# An antibody Fv against an SRPBCC domain protein

The surface we are looking at belongs to an SRPBCC domain-containing protein from Paeniglutamicibacter. It has an acidic loop on one side, a helical patch with exposed aromatic residues on the other, and hydrophobic side chains between them. An antibody Fv lies across all three.

The target sequence: MIKPYGSLESTTDGVRITIERHTTHDPQQLWEAFTTAPGLAGWVGILRGSTEGGDLTFSMVEDDVEATPADVQILRCRAPHELSLSTVSEYGSWNLGWEISGTPGAGIIRFTQDLGPGEDPSSIGPGWEYYLERALVHLRGGDVTTVQWDQYYPALAPSYTTTDH

The starting Fv: VH: QVQLVESGGGSVQPGRSLRLSCEASGFTISSYDMHWVRQPPGKGLEWVSSIEGNSGTTAYADSVKGRFTISRDNARNSLYLQMNSLRLEDTAFYYCAKGFLFFKFVSYLMKYWGQGTLVTVSS VL: QSVLTQPPSASGTPGQRVTISCSGSSSISDKVDIYWYQQLPGTAPKLLIYRNSGRLSGVPDRFSGSRSGTSASLAISGLRSEDEADYYCAADLRSPSEIAVFGTGTKVTVL

A model of the two together, with the target as the first chain:
């Protein structure tokens, strides 16, 4: 049984997903894996366009199929430590944060996603647990397809469910 | 490998009921959205019903709403379609299909299909 | 109800290019993605093209999809005898009463 690395907490405007992974990689390796097109292609999807062109888009990939592209707006970038961004597509928008810290050989990646009222984290949280594990497998030079979706969802959904009465 | 095997088809009279089954292997059925699609002999494809992975939320085409019920049994890794008050126009091959993933922001269209089971409704 | 209209048939000789159109009724947004399925005789449909023009791994590159406004097309270049099949476009509508709609279907004959 997989135990979640992340948690759900209340915020003033909604809820926040936070997932933190402690790794044996350098912080710079984490930065490249999480913020560059070649890095992202190894574990999650395809980044196209450029910050300079204002045409940056991202598509998640599953089973050789690209999802609907989302427009990406960089909100804050302080390489190699911090990236916050928003994504917008026909199907909704996300507010994401990446923080990278630690020392050489002991890098830490901290992911956050802020959700508004009415947004349901129960599928989003397990999805990021799954993809972050794929990222770490990729960084080790392993085969990301060995990470099995069925171990994350719906198994971790209760860990990411808000308690409403 | 992903495999879907439908069963339970047959010949019945109008007004009667049948229950279709779809046994899944190579994946956990509750981790994905699942669908029934039908095809009258010699005619085109028609979406019938869907069930979401975690929530179990169901959807139905207007032509079957109130008569058909989609369900699943996670212990048997199986999807079902209970078809009540069958009509002549329900005659078709019925396919079980698996979507790509549960993500709401990715397409739900069907990638993997079973072989189909024939339902014939006739007097 | 949403409708995707295709020509009932198309034909060509080996090596030729065949194009199949898919036109959506006014209820189908031009932002809705179009998919293409191949159905060989006696078999279940097989997905060839996703989201207008994406080709799945293992699908020959002689199959290509395109989209212009509310219309979509599937092209088969270098036609081969094994391409003789029915072809369906489809739309992911995500409506509770209409999750998906399939086109009327095109039978491709290789002469």
């Amino acid at each position: 049984m997989i135990k979640p690395y992340g948690s759900l907490e209340s915020t003033t405007d909604g809820v926040r997903i936070t997932i933190e992974r402690h790794t044996t990689h350098d912080p710079q390796q984490l930065w490249e894996a999480f913020t560059t097109a070649p890095g992202l292609a190894g574990w999650v999807g395809i980044l196209r366009g450029s910050t300079e062109g204002g045409d940056l888009t991202f598509s998640m990939v599953e089973d050789d199929v690209e999802a609907t592209p989302a427009d990406v707006q960089i909100l804050r970038c302080r390489a190699p430590h911090e990236l916050s961004l928003s994504t917008v597509s026909e199907y909704g928008s996300w507010n994401l944060g990446w923080e990278i810290s630690g020392t050489p050989g002991a890098g830490i990646i901290r992911f956050t996603q802020d959700l508004g009222p009415g947004e349901d984290p129960s599928s989003i949280g397990p999805g990021w647990e799954y993809y972050l594990e794929r990222a770490l497998v990729h960084l080790r030079g392993g085969d990301v397809t060995t990470v099995q979706w069925d171990q994350y969802y719906p198994a971790l959904a209760p860990s990411y469910t808000t308690t409403d009465h | 490998q992903v495999q879907l095997v439908e069963s339970g088809g047959g010949s019945v009279q109008p007004g009667r009921s049948l229950r279709l089954s779809c046994e899944a292997s190579g994946f956990t059925i509750s981790s994905y959205d699942m669908h029934w699609v039908r095809q009258p002999p010699g005619k085109g494809l028609e979406w019938v019903s869907s069930i979401e992975g975690n929530s179990g939320t169901t959807a139905y085409a207007d032509s079957v709403k109130g008569r058909f019920t989609i369900s699943r049994d996670n212990a048997r890794n199986s999807l079902y379609l209970q078809m009540n008050s069958l009509r002549l126009e329900d005659t078709a091959f019925y396919y079980c299909a698996k979507g790509f993933l549960f993500f709401k922001f990715v397409s739900y269209l069907m990638k993997y299909w079973g072989q189909g089971t024939l339902v014939t409704v006739s007097s | 109800q949403s409708v995707l209209t295709q020509p009932p048939s198309a034909s060509g000789t080996p090596g030729q290019r065949v194009t199949i159109s898919c036109s959506g009724s006014s209820s189908i947004s031009d932002k809705v993605d179009i998919y293409w399925y191949q159905q060989l005789p006696g078999t279940a449909p097989k997905l060839l093209i996703y989201r207008n023009s994406g080709r799945l791994s293992g699908v020959p590159d002689r199959f290509s999809g395109s989209r212009s406004g509310t219309s979509a097309s599937l092209a088969i270049s270098g036609l081969r005898s094994e391409d003789e099949a029915d072809y369906y476009c489809a739309a992911d509508l995500r409506s509770p009463s209409e999750i998906a709609v399939f086109g009327t279907g095109t039978k491709v004959t290789v002469l």

Numbering runs sequentially along each chain, without an antibody numbering scheme. Binder residues carry VH or VL; all others are the target's. Structures and outcomes alike are computed, with each substitution's effect inferred from a predicted interface rather than measured. Every design is built on, and compared with, the best so far, which we call the incumbent.

## CDR-H3 and its neighbours

We begin in CDR-H3 with VH p.Phe102His, and the modelled interaction gets stronger. The phenylalanine lies against target Ser123, Trp149 and Tyr153, whereas histidine keeps only Tyr153. Meanwhile VH Lys104 gains contact with Trp94 and a salt bridge to Glu119, so the smaller, more polar ring may let the loop settle differently. This becomes the incumbent.

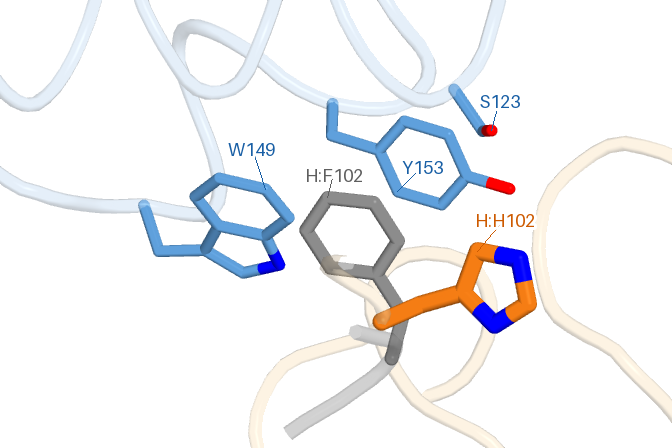
VH p.Phe102His beside target Ser123, Trp149 and Tyr153, with the old side chain gray, the new one orange and the target's residues blue. In every panel, a dashed line is a polar contact in that particular model; a bond that most other predictions lack is treated as absent in the text.

Next door, VH p.Leu101His leaves the modelled interface about the same. Leucine touches target Glu62 and Trp149 and makes a backbone hydrogen bond to Glu62; histidine only grazes Trp149. New hydrogen bonds elsewhere, including one from VH Tyr32 to Asp150, may compensate. The incumbent stays.

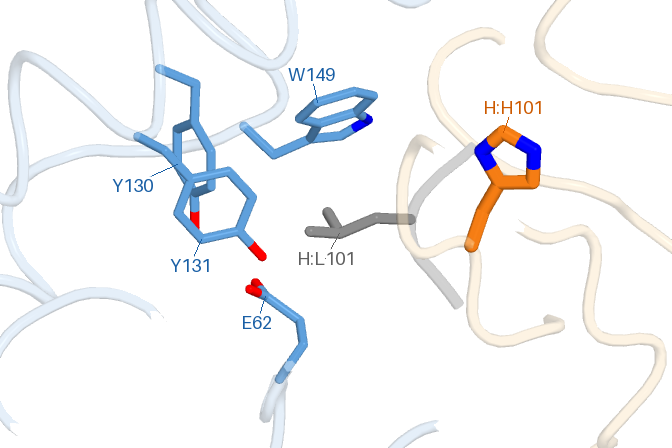
VH p.Leu101His with target Glu62, Tyr130, Tyr131 and Trp149.

Combine VH p.Ser30Asp in CDR-H1 with VH p.Phe100Pro, and the modelled interface deteriorates sharply. Aspartate loosens the serine's contact with target Pro154. Proline, lacking the phenyl ring's reach, loses Val65 and hardly meets Glu62. VH Ser31 also loses its hydrogen bonds to Trp149 and Tyr153. Both sides of the site suffer, and we cannot apportion the blame.

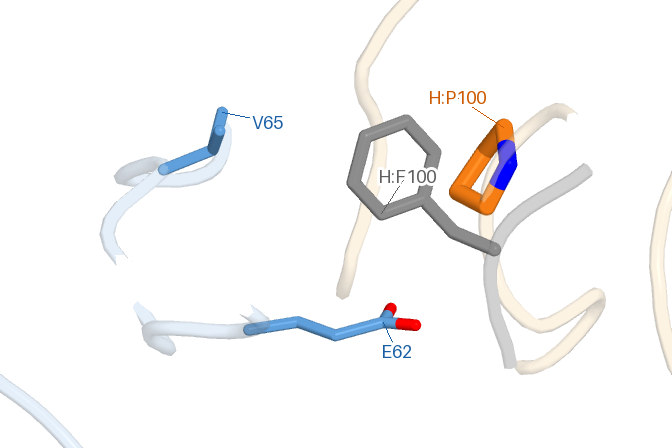
VH p.Phe100Pro with target Glu62 and Val65.

With VH p.Leu101Pro and VH p.Lys104Thr, the modelled interface improves. Proline gives up the backbone hydrogen bond to target Glu62 but still touches Glu62 and Trp149. Threonine trades the lysine's Trp94 contact and Glu119 salt bridge for contact with Glu62, and VH Tyr32 gains a hydrogen bond to Asp150. A stiffer loop with a compact side chain may fit better here, though neither substitution is tested alone. Both carry forward.

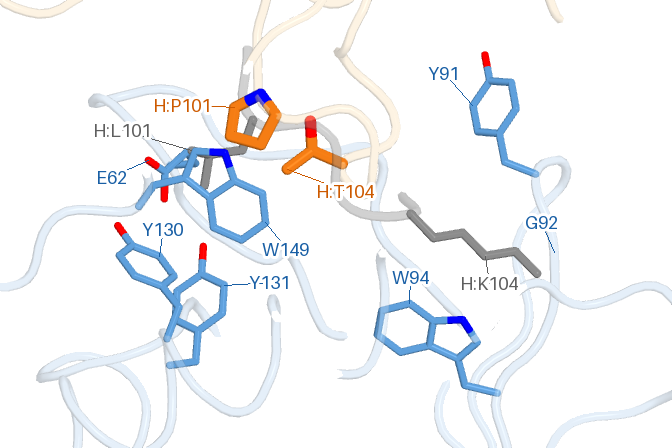
VH p.Leu101Pro and p.Lys104Thr among target residues including Glu62, Trp94 and Trp149.

## The helical patch and the acidic loop

Now take VH p.Ser31Ala, p.Asn54Val and p.Val106Glu, one in each VH CDR. The modelled interaction gets weaker. Alanine lacks the hydroxyl that bonds to the backbone of target Tyr153. Valine cannot reproduce the asparagine's side-chain hydrogen bonds to Asp120, Ser122 and Tyr153. Glutamate leaves Val65 and Ala67 to hydrogen-bond with Thr68. The polar losses at the helical patch are a plausible cause, and the incumbent stands.

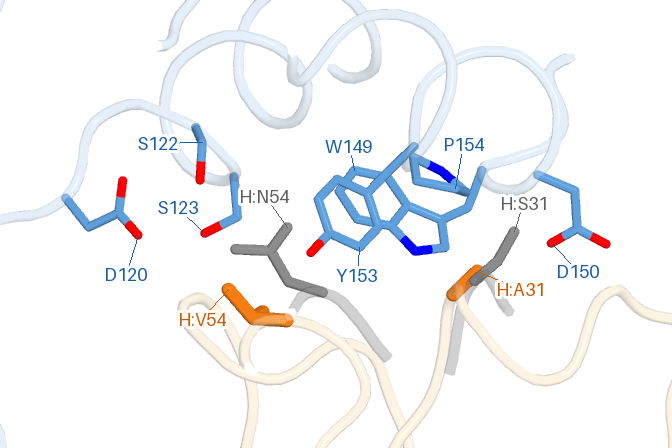
VH p.Ser31Ala and p.Asn54Val near target Asp120, Ser122, Trp149, Asp150 and Tyr153.

VH p.Ser31His, p.Lys111Asp and p.Tyr112Phe together make the modelled interaction far weaker. The Fv can no longer be placed reliably, so we reason from the old contacts. In CDR-H3, VH Lys111 forms a salt bridge with target Asp63, and VH Tyr112 hydrogen-bonds to it. Aspartate would put like charges together, phenylalanine removes the hydroxyl, and histidine may crowd the serine's niche.

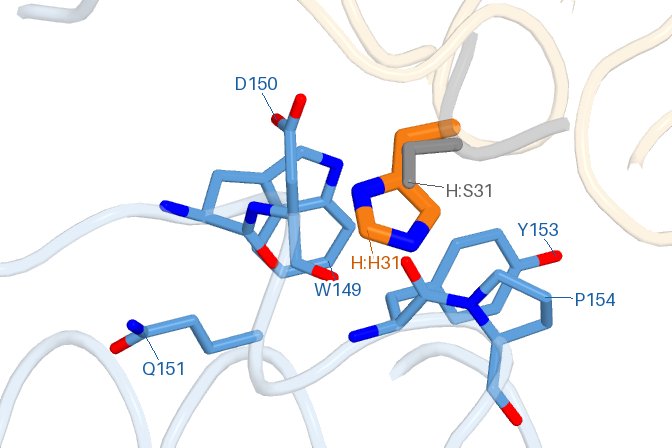
VH p.Ser31His laid onto the earlier design's pose, near target Trp149, Asp150 and Tyr153.

Turning to VL, p.Gly54Tyr in CDR-L2 and p.Ala100Thr in CDR-L3 make no real difference to the modelled interface. Neither original residue has a lasting target contact. The tyrosine just brushes target Glu66 and the threonine stays clear, as we might expect at the periphery. Neither is kept.

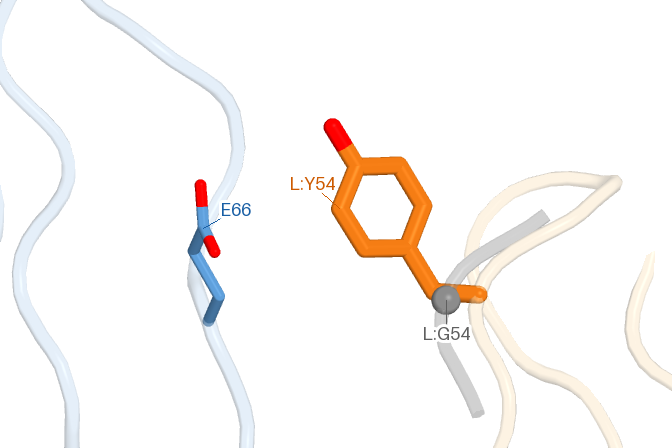
VL p.Gly54Tyr beside target Glu66.

Back in VH, we have p.Ile29Val, p.Gly53Ala and p.Val106Glu, and the modelled interaction strengthens. VH position 29 stays off the target, position 53 still skims Tyr153, and glutamate gives up the valine's contacts with Val65 and Ala67. Elsewhere, VH Thr104 gains Met60, while VH Asn54 gains Pro154 but loses its hydrogen bonds to Tyr153. These contacts do not clearly explain the gain; loop shape may be involved. All three substitutions enter the incumbent.

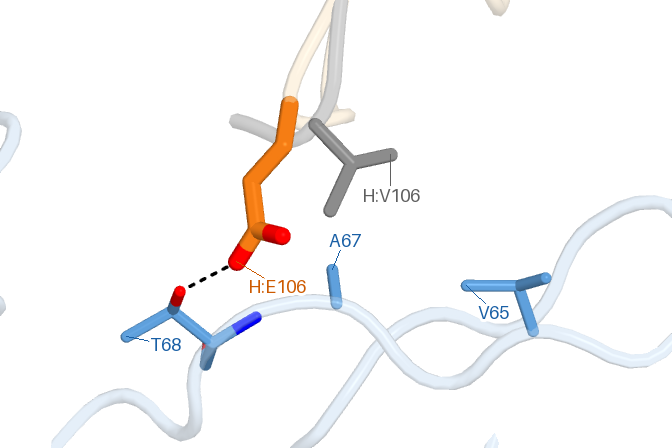
VH p.Val106Glu with target Val65, Ala67 and Thr68.

Here is VH p.Asn54Val alone, in CDR-H2: the modelled interface deteriorates greatly. Both side chains rest against target Tyr153 and Pro154, so the contacts offer no explanation. Perhaps branched, nonpolar valine disfavors a loop conformation that asparagine adopts easily. Whatever the mechanism, this design isolates the cost to one position.

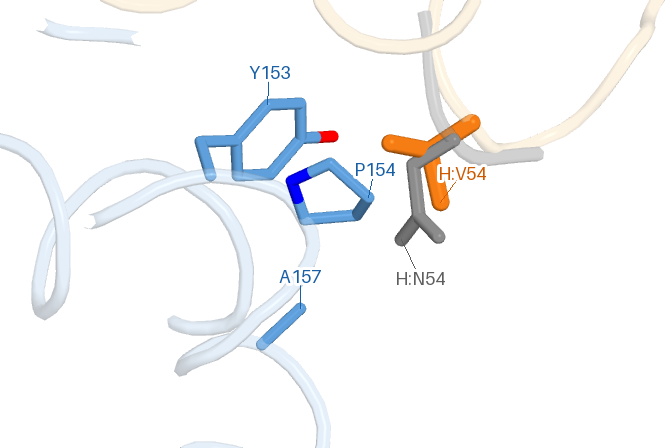
VH p.Asn54Val against target Tyr153, Pro154 and Ala157.

## Aromatic contacts across the site

Pairing VH p.His102Asn with VH p.Phe105Glu weakens the modelled interaction severely, and no dependable binding arrangement emerges. In the incumbent, the histidine only grazes target Trp149, while the phenylalanine lies against Glu62 and Ala67. Replacing that ring with a carboxylate beside an acidic loop is the likelier problem, although the two changes are not separated.

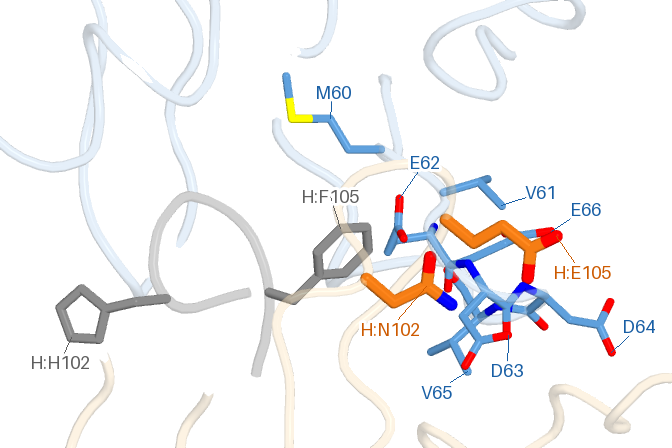
VH p.Phe105Glu and p.His102Asn laid onto the earlier design's pose, beside target Met60 through Glu66.

The modelled interface deteriorates with VH p.Phe105Trp and the framework substitution VL p.Tyr50Arg. The larger tryptophan finds no stable contact, losing target Glu62 and Ala67. Arginine gains a salt bridge to Glu62 and keeps Val65, but drops the tyrosine's hydrogen bond to the Glu66 backbone. VH Phe100 also loses Val65. The new charge pair apparently cannot make up for the poorer fit.

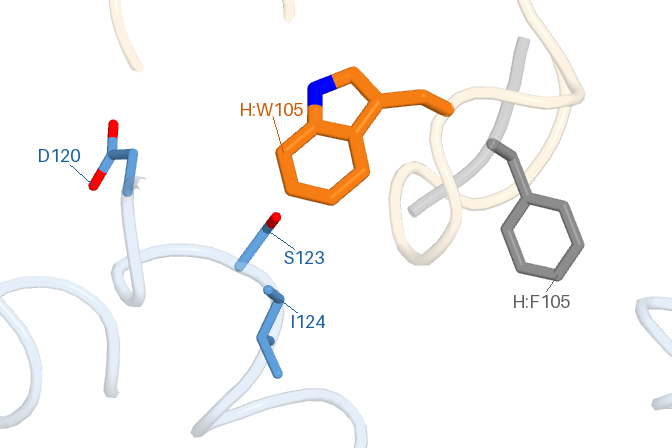
VH p.Phe105Trp, with the old binder laid onto the new pose, near target Asp120, Ser123 and Ile124.

VH p.Ser31Tyr and p.Asn54Trp bring large rings to the helical patch, and the modelled interaction becomes much weaker, with the Fv's position left uncertain. The serine and asparagine they replace sit close against target Tyr153 and its neighbours. Crowding is a reasonable inference, as is loss of the serine's hydrogen bond to the Tyr153 backbone.

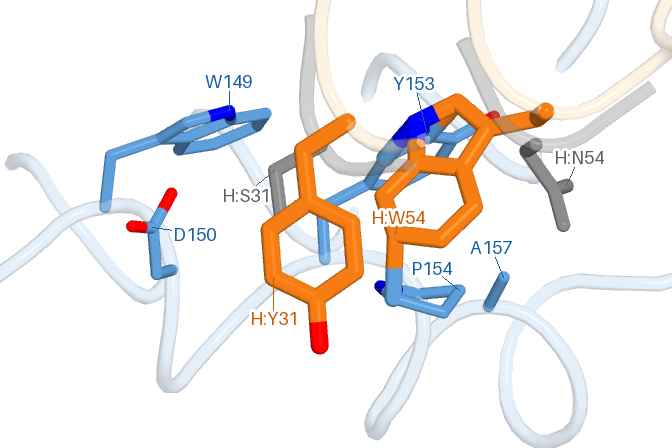
VH p.Ser31Tyr and p.Asn54Trp near target Trp149, Asp150, Tyr153 and Pro154.

For VH p.Phe100Tyr, the modelled interaction is essentially unchanged. The ring keeps its contacts with target Glu62, Asp63 and Val65, and the hydroxyl adds a hydrogen bond to the Asp63 backbone. That bond may merely replace one to water. The incumbent keeps phenylalanine.

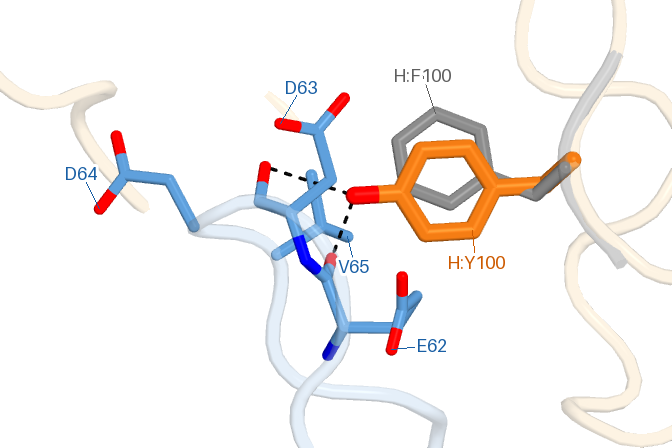
VH p.Phe100Tyr along target Glu62, Asp63, Asp64 and Val65.

VL p.Tyr50Asn leaves the modelled interface roughly level, and is not carried forward. Asparagine has less contact with target Glu66, but preserves both the Val65 contact and the hydrogen bond to the Glu66 backbone. Neighbouring VL Arg51 loses its own bond to that backbone. So an aromatic ring seems dispensable at this position.

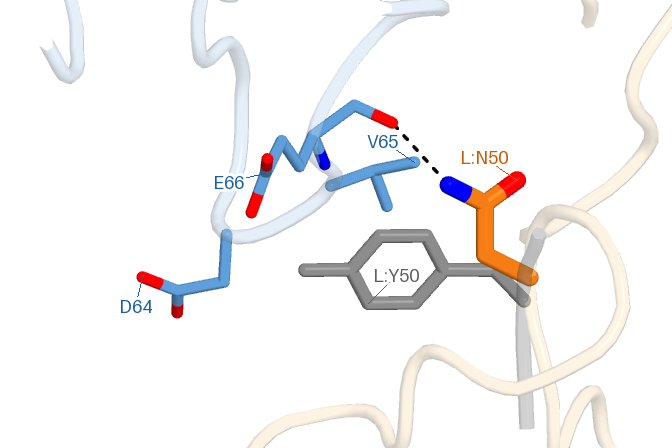
VL p.Tyr50Asn with target Asp64, Val65 and Glu66.

## The two edges of the site

Under VH p.Thr28Ser, p.Ser31Ala and p.Asn54Val, the modelled interaction weakens greatly. Serine retains the threonine's hydrogen bonds to target Asp150. Alanine loses the bonds to Trp149 and Tyr153, and VH Tyr32 lets go of Asp150. Valine still meets Tyr153 and Pro154, but it causes a large decline alone, so we cannot tell what the CDR-H1 changes add.

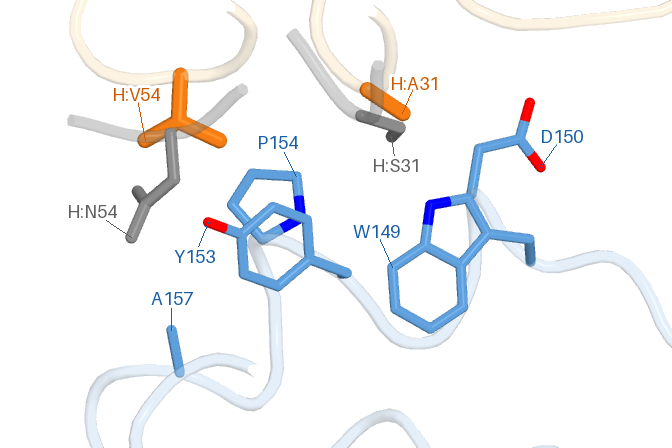
VH p.Ser31Ala and p.Asn54Val with target Trp149, Asp150, Tyr153 and Pro154.

Join VH p.Asn54Val to VL p.Asp33Glu and VL p.Gly54Tyr, and the modelled interface deteriorates steeply. In CDR-L1, the longer glutamate reaches a hydrogen bond with target Thr68 but approaches the like charge of Glu90. The tyrosine now rests against Glu66. Valine keeps the asparagine's contacts, yet could account for the decline, and the new VL contacts do not rescue it.

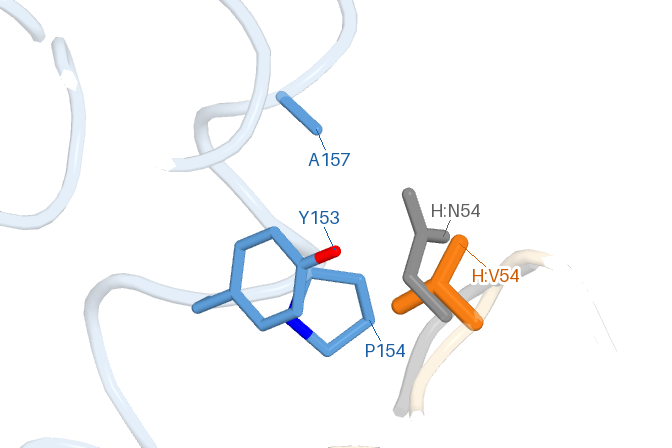
VH p.Asn54Val beside target Tyr153, Pro154 and Ala157.

VH p.Ser30Asn with VL p.Tyr50Arg gives a weaker modelled interaction. Asparagine sits more closely against target Pro154. Arginine again pairs with Glu62, and again the hydrogen bonds from VL positions 50 and 51 to the Glu66 backbone disappear, along with the Val65 contact of VH Phe100. The repetition suggests that arginine disturbs the fit along this loop, though it is never tested alone.

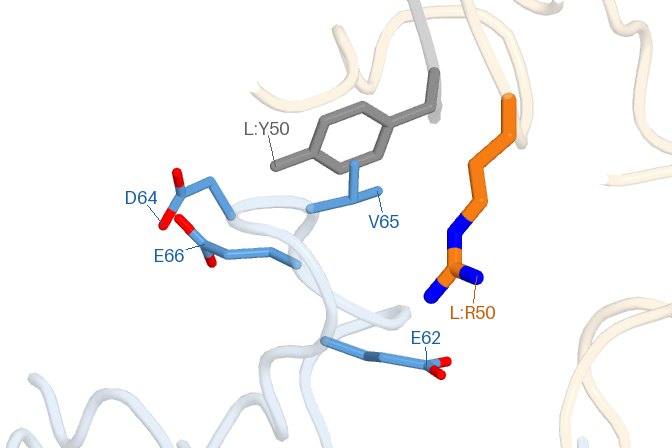
VL p.Tyr50Arg with target Glu62, Asp64, Val65 and Glu66.

## What the predictions favor

The best design overall is the incumbent carrying VH p.Ile29Val, p.Gly53Ala, p.Leu101Pro, p.Phe102His, p.Lys104Thr and p.Val106Glu, with VL unchanged. Its interface is confidently predicted, and its modelled interaction is far stronger than that of the starting Fv.

Its sequence: VH: QVQLVESGGGSVQPGRSLRLSCEASGFTVSSYDMHWVRQPPGKGLEWVSSIEANSGTTAYADSVKGRFTISRDNARNSLYLQMNSLRLEDTAFYYCAKGFPHFTFESYLMKYWGQGTLVTVSS VL: QSVLTQPPSASGTPGQRVTISCSGSSSISDKVDIYWYQQLPGTAPKLLIYRNSGRLSGVPDRFSGSRSGTSASLAISGLRSEDEADYYCAADLRSPSEIAVFGTGTKVTVL

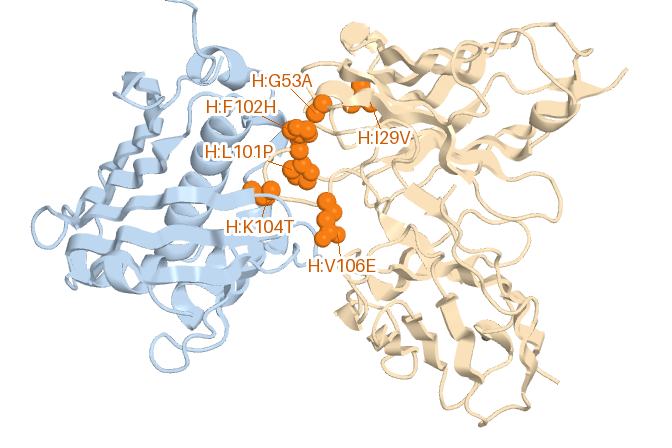
The whole final complex, with the target pale blue, the binder pale orange and side chains that differ from the start as orange spheres.

So what does this target want? In the centre, the models place an aromatic ring, VH Phe103, among Met60, Trp94, Ile124, Trp128, Tyr131 and Trp149, although no design varies it. Around that ring they favor histidine over phenylalanine at VH 102, and VH Pro101 together with VH Thr104.

At the helical patch, the predictions favor small polar side chains: a hydroxyl at VH 28 for Asp150, VH Ser31 for the Tyr153 backbone and, most clearly, VH Asn54. VH Tyr32 adds a hydrogen bond to Asp150.

Along the acidic loop, they favor phenylalanine or tyrosine at VH 100, phenylalanine at VH 105, and VH Lys111 and VH Tyr112 facing Asp63. A neutral hydrogen-bond donor suits VL 50, beside VL Arg51.

Avoid valine at VH 54. On the weaker evidence of combined substitutions, also avoid large rings at VH 31 and 54, proline at VH 100, acids at VH 105 and 111, tryptophan at VH 105, and arginine at VL 50. Even on this acidic surface, the predictions favor a close fit over an extra salt bridge.